The target is the anti-sigma F factor from Eubacteriales, or possibly one domain of it.

Target sequence: MTEKTMNHVKIEFSSLPENVSLARVLIASLVAQIDTTLNDLEEVKVAVSEAVSNSIIHGYQNKPDGMVKLEVFIKDGILDITIEDSGIGIENVEEAMTPMFSTIPERMGLGFAFMKSFMDSVSVNSSLDQGTKVSLRKKIISDSSCALMAK

Starting minibinder sequence: SNEEEERERKIRELKRVIAIQTVALAMKIEEYLEAIEEGDDEDYVQDLLDEVEEMEYILKLMFRRLEQLQQ

Backbone model:
């Protein structure tokens, strides 16, 4: 049996909408190195897509000249992901993370709800004009490593 | 136990998010159908359809997660 996988990737990309797809492909490639279920893989892809979209749409107001930093650590089947921007930030994080039963749900709040539904933990560090850092954690592998070993 | 309470809390919150997403999807479908009836720009109509399809996909993932939590 190979030793436990450790991986660390940092990328930075501009706040162009097409870079949501870049981030999604990157995270899929990294998580595929772990023996994970298809469902867990898709959940992580959605969580990362929502976090990156928030940085582009909310943080940078769809301006293309911002930078988004994506950092991924994988160790012992634990996936740690951070998405950081230097955009306008979030004035009230607790309020922003609470989706509302309104006629038109605020997309940022619904995106955080997806992240919380799919990840084991979600942490948001933000204040107005100080940018936003989203930290996601998921343990995805404990029983799946046995399945990989059987191949 | 604390694990059972955490699981039940996750189920309640997920059901709440599913309800919100279902309403959001219904509204986006209405937007899409209205754009077709109005003869709106083909690219705009396609963007709406792409949104509907993505919202449907996320909703399906949520139902799968809910099934897992309830088993």
């Amino acid at each position: 049996m190979t030793e436990k996988t450790m991986n660390h990737v940092k990328i930075e990309f501009s706040s162009l909408p097409e870079n949501v797809s870049l981030a999604r492909v990157l995270i899929a490639s990294l998580v595929a190195q772990i023996d994970t279920t298809l469902n867990d893989l898709e959940e992580v892809k959605v969580a990362v897509s929502e976090a990156v979209s928030n940085s582009i749409i909310h943080g940078y107001q769809n301006k293309p000249d911002g930078m988004v930093k994506l950092e991924v650590f994988i160790k012992d089947g634990i996936l740690d992901i951070t998405i950081e921007d230097s955009g306008i930030g979030i004035e009230n994080v607790e309020e922003a993370m609470t989706p509302m039963f309104s006629t038109i749900p605020e997309r940022m709040g619904l995106g955080f709800a997806f992240m919380k539904s799919f990840m084991d933990s979600v942490s948001v560090n933000s204040s107005l004009d100080q940018g936003t850092k989203v930290s996601l954690r998921k343990k995805i592998i404990s029983d799946s490593s046995c399945a990989l070993m059987a191949k | 136990s604390n694990e059972e309470e955490e699981r039940e809390r996750k189920i309640r919150e997920l059901k709440r998010v599913i309800a919100i997403q279902t309403v959001a999807l219904a509204m986006k479908i209405e937007e899409y159908l209205e754009a077709i009836e109005e003869g709106d720009d083909e690219d705009y109509v396609q963007d709406l359809l792409d949104e509907v399809e993505e919202m449907e996909y996320i909703l399906k993932l949520m139902f799968r997660r809910l099934e897992q939590l309830q088993q």

All structures here are computed, and every binding outcome is a prediction drawn from them rather than a measurement.

The first mutant carries I20D, in the binder's first helix, where Ile20 rests against target loop residues Pro99, Phe101 and Pro105. If it is applied, predicted binding goes down. Asp20 keeps only Phe101, and binder residues Arg16 and Ala19 lose their contacts too. A short, charged side chain probably suits this nonpolar patch poorly. The starting sequence remains the working design.

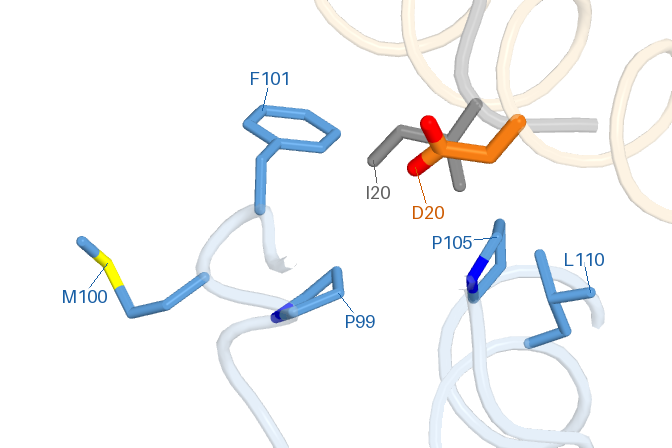
I20D near target Pro99, Phe101 and Pro105, with the old side chain in gray, the new one in orange and target residues in blue. Throughout, dashed lines are the polar contacts of just the one model drawn; the text counts only contacts that most of the models share.

Next come L61I and R64L in the second helix. Binder Leu61 lies against target Glu42 and Phe118, while Arg64 only grazes target Asn39. Following these mutations, the binder is expected to bind far less tightly. It has no reliable placement on the target. Isoleucine's branch near the backbone may fit badly, but either change could be responsible.

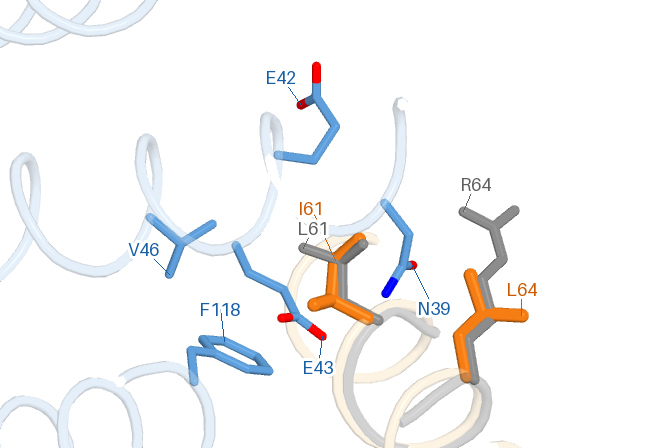
L61I and R64L, overlaid on the earlier pose, near target Asn39, Glu42 and Phe118.

Q21K replaces a first-helix glutamine that touches target Phe114. Should the binder carry it, predicted affinity falls sharply. The modelled arrangement becomes uncertain, leaving no new contacts to read. A plausible cause is the cost of burying a charge beside the aromatic ring.

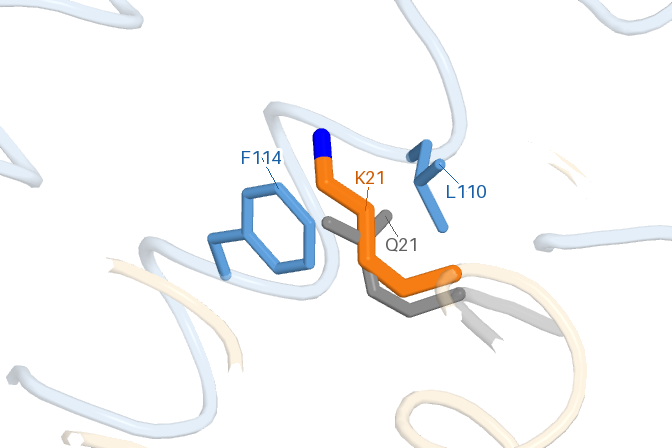
Q21K near target Leu110 and Phe114.

A24Q enlarges a first-helix alanine with no consistent target contact. If it is applied, predicted binding stays about flat. Gln24 hydrogen-bonds to the backbone of target Ser102 and touches Pro105, but these gains may merely repay the cost of shedding water and ordering a flexible side chain. The mutation is not kept.

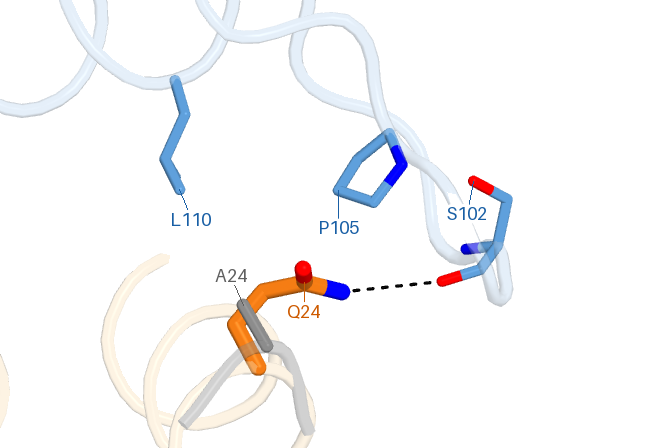
A24Q near target Ser102, Pro105 and Leu110.

L61V shortens the binder leucine that meets target Glu42 and Phe118. Following this mutation, the binder is predicted to bind much less tightly. Its position on the target is no longer well defined. Valine, like isoleucine, branches next to the backbone and is less suited to helices, so leucine's shape seems to matter as well as its hydrophobicity.

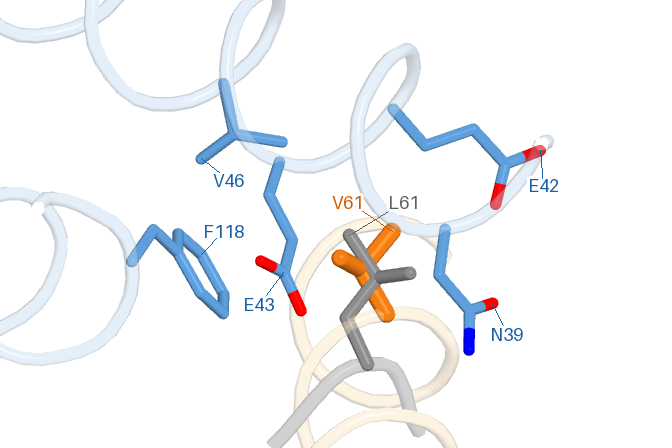
L61V near target Glu42, Val46 and Phe118.

F63Q and R65K both sit in the second helix. Binder Phe63 has no regular target partner, whereas Arg65 forms salt bridges with target Asp40 and Glu43, close to the like-charged Lys138. Should the binder carry both, predicted affinity holds roughly steady. Gln63 stays out of contact, Lys65 keeps the Glu43 bridge, and binder Arg64 pairs with target Glu42. Preserving the positive charge probably suffices. Neither change is carried forward.

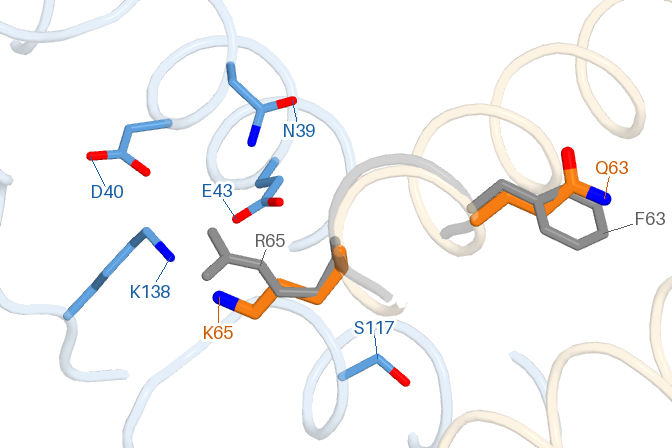
R65K and F63Q, with target Asp40, Glu43 and Lys138.

R65D reverses the charge of the binder arginine that bridges target Asp40 and Glu43. If it is applied, predicted binding drops steeply. No dependable complex emerges. Aspartate would face two other acids, and their repulsion likely outweighs any attraction to target Lys138.

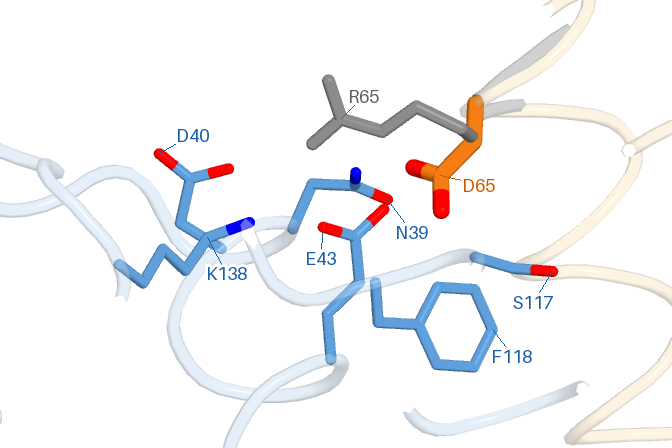
R65D, overlaid on the earlier pose, near target Asp40, Glu43 and Lys138.

I20L comes paired with M27Q. Binder Ile20 touches target Pro99, Phe101 and Pro105, and Met27, farther along the first helix, touches target Ile104. Following these mutations, the binder is expected to bind about as tightly as the working design. Leu20 contacts target Pro99 and Leu110, while Gln27 loses contact. Both changes could be neutral, or a gain could mask a loss. The pair is set aside.

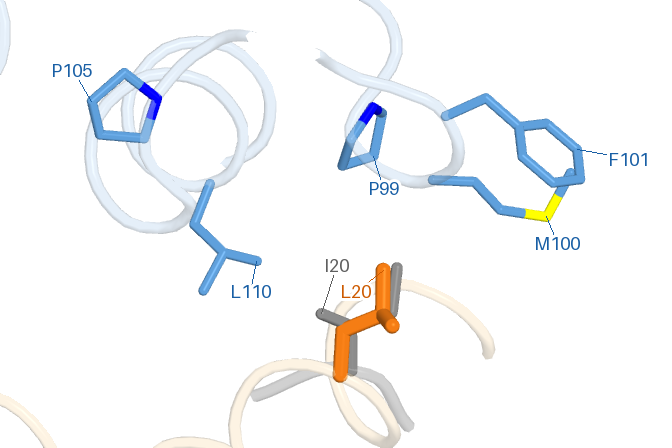
I20L near target Pro99, Phe101 and Leu110.

R16L and Q68D alter one helix each. Binder Arg16 hydrogen-bonds to the backbone of target Pro99, and Gln68 brushes target Asn39. Should the binder carry both, predicted affinity changes little. Neither new residue holds a contact; binder Arg64 gains a hydrogen bond to target Asn39, and Met27 leaves target Ile104. Both original contacts appear dispensable, and the working design stands.

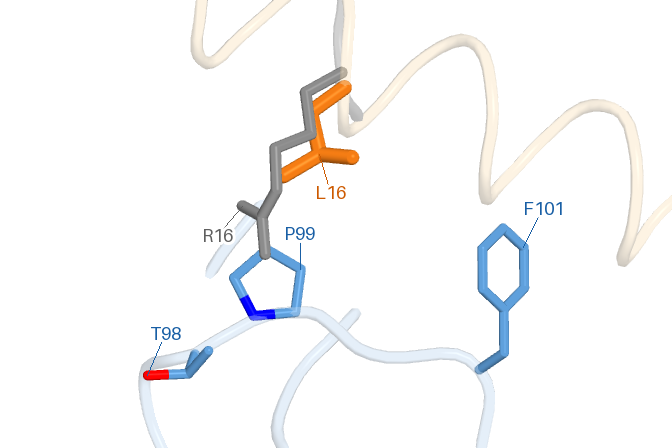
R16L near target Thr98, Pro99 and Phe101.

R16I changes only the binder arginine that bonds to the backbone of target Pro99. If it is applied, predicted binding stays level. Ile16 finds no lasting partner, though binder Ile20 picks up target Met100. The lost hydrogen bond may be worth little because water can replace it. This mutation is also left behind.

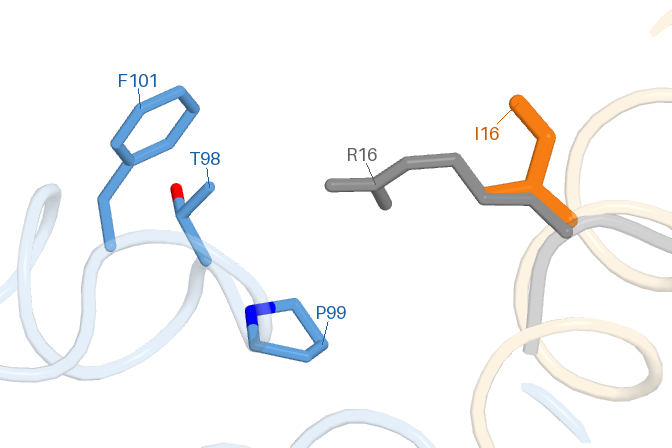
R16I near target Thr98, Pro99 and Phe101.

I58Y and R65Y put two tyrosines on the second helix. Binder Ile58 nestles against target Val46 and Phe114, and Arg65 pairs with target Asp40 and Glu43. Following these mutations, the binder is predicted to bind far less tightly. The model cannot place it with confidence. Crowding at 58 and lost charge at 65 are both plausible causes.

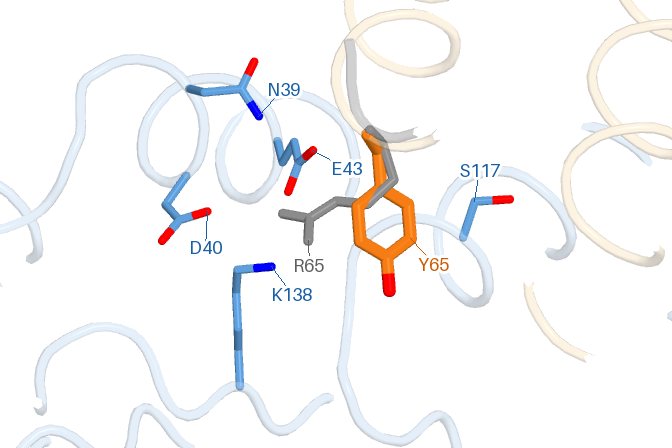
R65Y, overlaid on the earlier pose, near target Asp40, Glu43 and Lys138.

I20V and I58K replace two binder isoleucines, the first against target Pro99, Phe101 and Pro105, the second against target Val46 and Phe114. Should the binder carry both, predicted affinity falls a long way. The binding mode is again unresolved. Lysine would bring charge into a nonpolar site and valine would fill less space, but their effects cannot be separated.

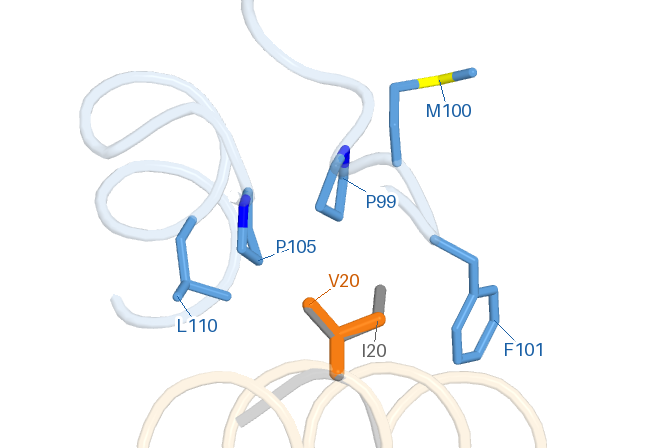
I20V, overlaid on the earlier pose, near target Pro99, Phe101 and Pro105.

E13F and Q68R lie toward opposite ends of the binder. Its Glu13 has no stable target contact, and Gln68 skims target Asn39. If both are applied, predicted binding goes up. Phe13 settles against target Pro99, Ala113 and Lys116, and Arg68 forms a salt bridge with target Asp40. Contacts with the target loop also shift: binder Ile20 trades Pro105 for Met100 and Ile104, and Val23 takes over Phe101 from Ala19. Added nonpolar burial and charge pairing could each help. This mutant becomes the working design.

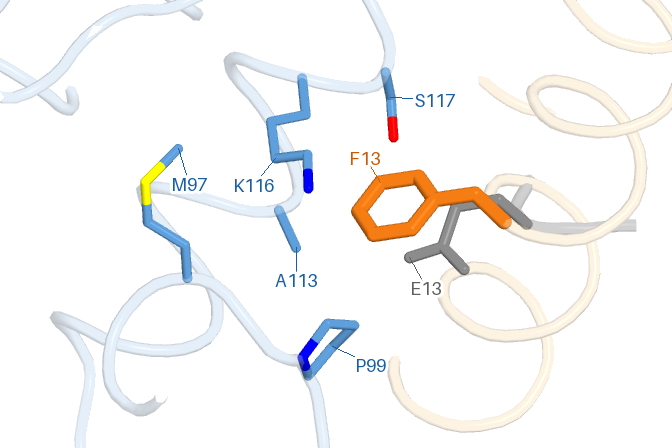
E13F near target Pro99, Ala113 and Lys116.

F13M swaps out the binder ring that spans target Pro99, Ala113 and Lys116. Following this mutation, the binder is expected to bind less tightly than the working design. Met13 retains only Lys116, while binder Arg16 loses its hydrogen bond and Ile20 loses target Ile104. A broad, rigid ring apparently covers this site better than a flexible chain, so Phe13 stays.

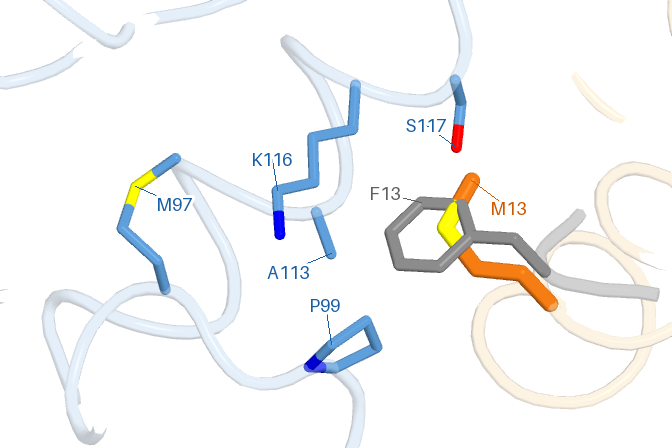
F13M near target Pro99, Ala113 and Lys116.

A19Y enlarges a first-helix alanine that now only grazes target Phe101. Should the binder carry it, predicted affinity holds about steady. Tyr19 makes fuller contact with Phe101, but binder Ile20 and Val23 already touch that ring, so further coverage may add little. Ala19 is retained.

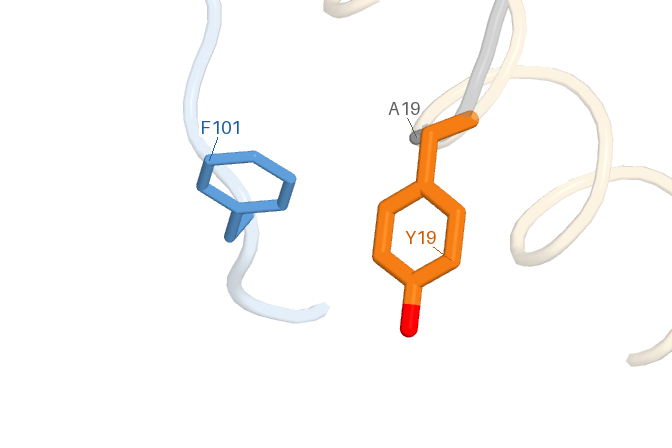
A19Y beside target Phe101.

A19F puts phenylalanine in place of the same binder alanine, at the edge of target Phe101. If it is applied, predicted binding stays essentially flat. Phe19 meets Phe101, while binder Val23 loses target Ile104. With or without a hydroxyl, a ring here seems to offer no net benefit, and the working design is unchanged.

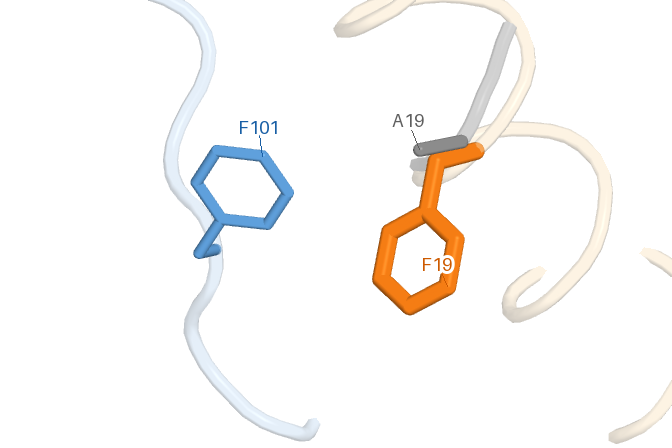
A19F beside target Phe101.

A24V and I58G come together. In the working design, Ala24 touches target Ile104, and Ile58 contacts target Val46, Phe114 and Phe118. Following these mutations, the binder is predicted to bind much less tightly. Val24 meets target Leu110, Gly58 scarcely reaches the two phenylalanines, and the binder loses Val17's contact with Phe114 and Arg65's bridge to target Asp40. Glycine probably leaves a cavity and loosens the helix, though Val24 may share the blame.

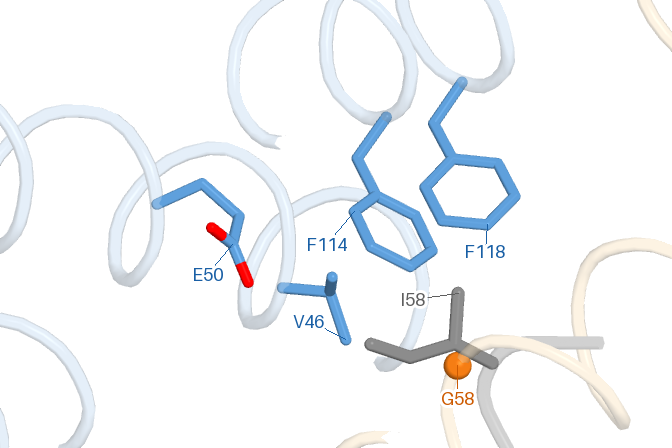
I58G near target Val46, Phe114 and Phe118.

I20L now appears alone, replacing a binder isoleucine that touches target Pro99, Met100, Phe101, Ile104 and Leu110. Should the binder carry it, predicted affinity rises. Leu20 keeps all those partners except Ile104, so the contacts do not explain the gain; a better fit or leucine's preference for helices might. The earlier flat result included M27Q and lacked Phe13 and Arg68, and either difference could matter. This mutant becomes the working design.

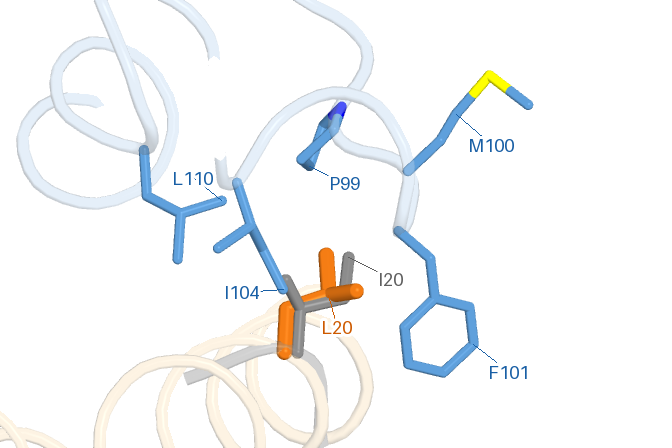
I20L near target Pro99, Met100, Phe101 and Leu110.

L61V and R65A shrink two second-helix residues: Leu61, against target Glu42 and Phe118, and Arg65, paired with target Asp40 and Glu43. If both are applied, predicted binding drops sharply. Val61 keeps its partners, but Ala65 forms no salt bridges, and binder residues 20, 23 and 24 lose contacts. New polar contacts from binder Arg64 and Arg68 apparently cannot compensate. L61V alone was already damaging, so the lost charge need not be the whole explanation.

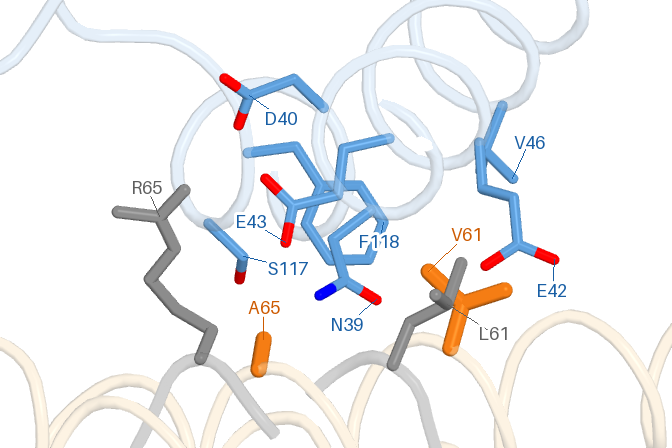
L61V and R65A near target Asp40, Glu42, Glu43 and Phe118.

The best design carries E13F, I20L and Q68R. Its modelled interface is confident, and it is predicted to bind far better than the starting sequence.

Final sequence: SNEEEERERKIRFLKRVIALQTVALAMKIEEYLEAIEEGDDEDYVQDLLDEVEEMEYILKLMFRRLERLQQ

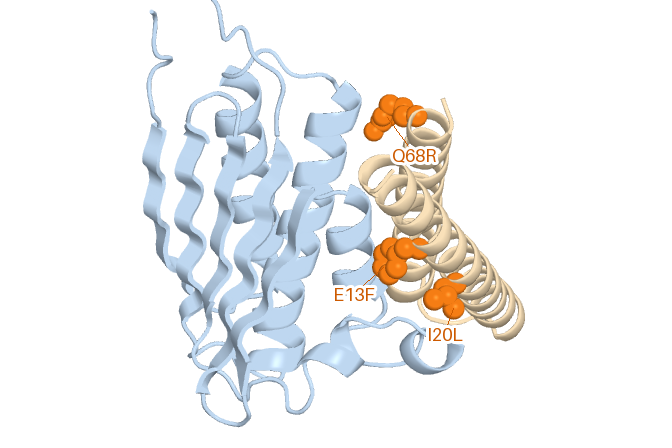
The final complex, with the target in pale blue, the binder in pale orange and side chains that differ from the start as orange spheres.

The predictions favor a binder that covers this target's nonpolar surface and brings positive charge to its acidic patch. On the binder's first helix, they favor phenylalanine at 13, against target Pro99, Ala113 and Lys116, and leucine at 20, against the target's Pro99 to Phe101 loop and Leu110. On the second helix, they favor keeping Ile58 and Leu61, which join Met62 and the first helix's Val17 and Gln21 around target Phe114 and Phe118. Binder position 65 calls for arginine or lysine facing target Asp40 and Glu43. Arg68 also pairs with this patch, reaching Glu43 in the final model, although its benefit is never isolated.

The predictions disfavor aspartate at binder positions 20 and 65, lysine at 21, valine at 61 and methionine in place of Phe13. Tyrosine, lysine and glycine at 58 look risky, though each appears only alongside another mutation. The changes tried at 16 and 19, and glutamine at 24, make little predicted difference, so an added contact is not enough reason to keep a mutation.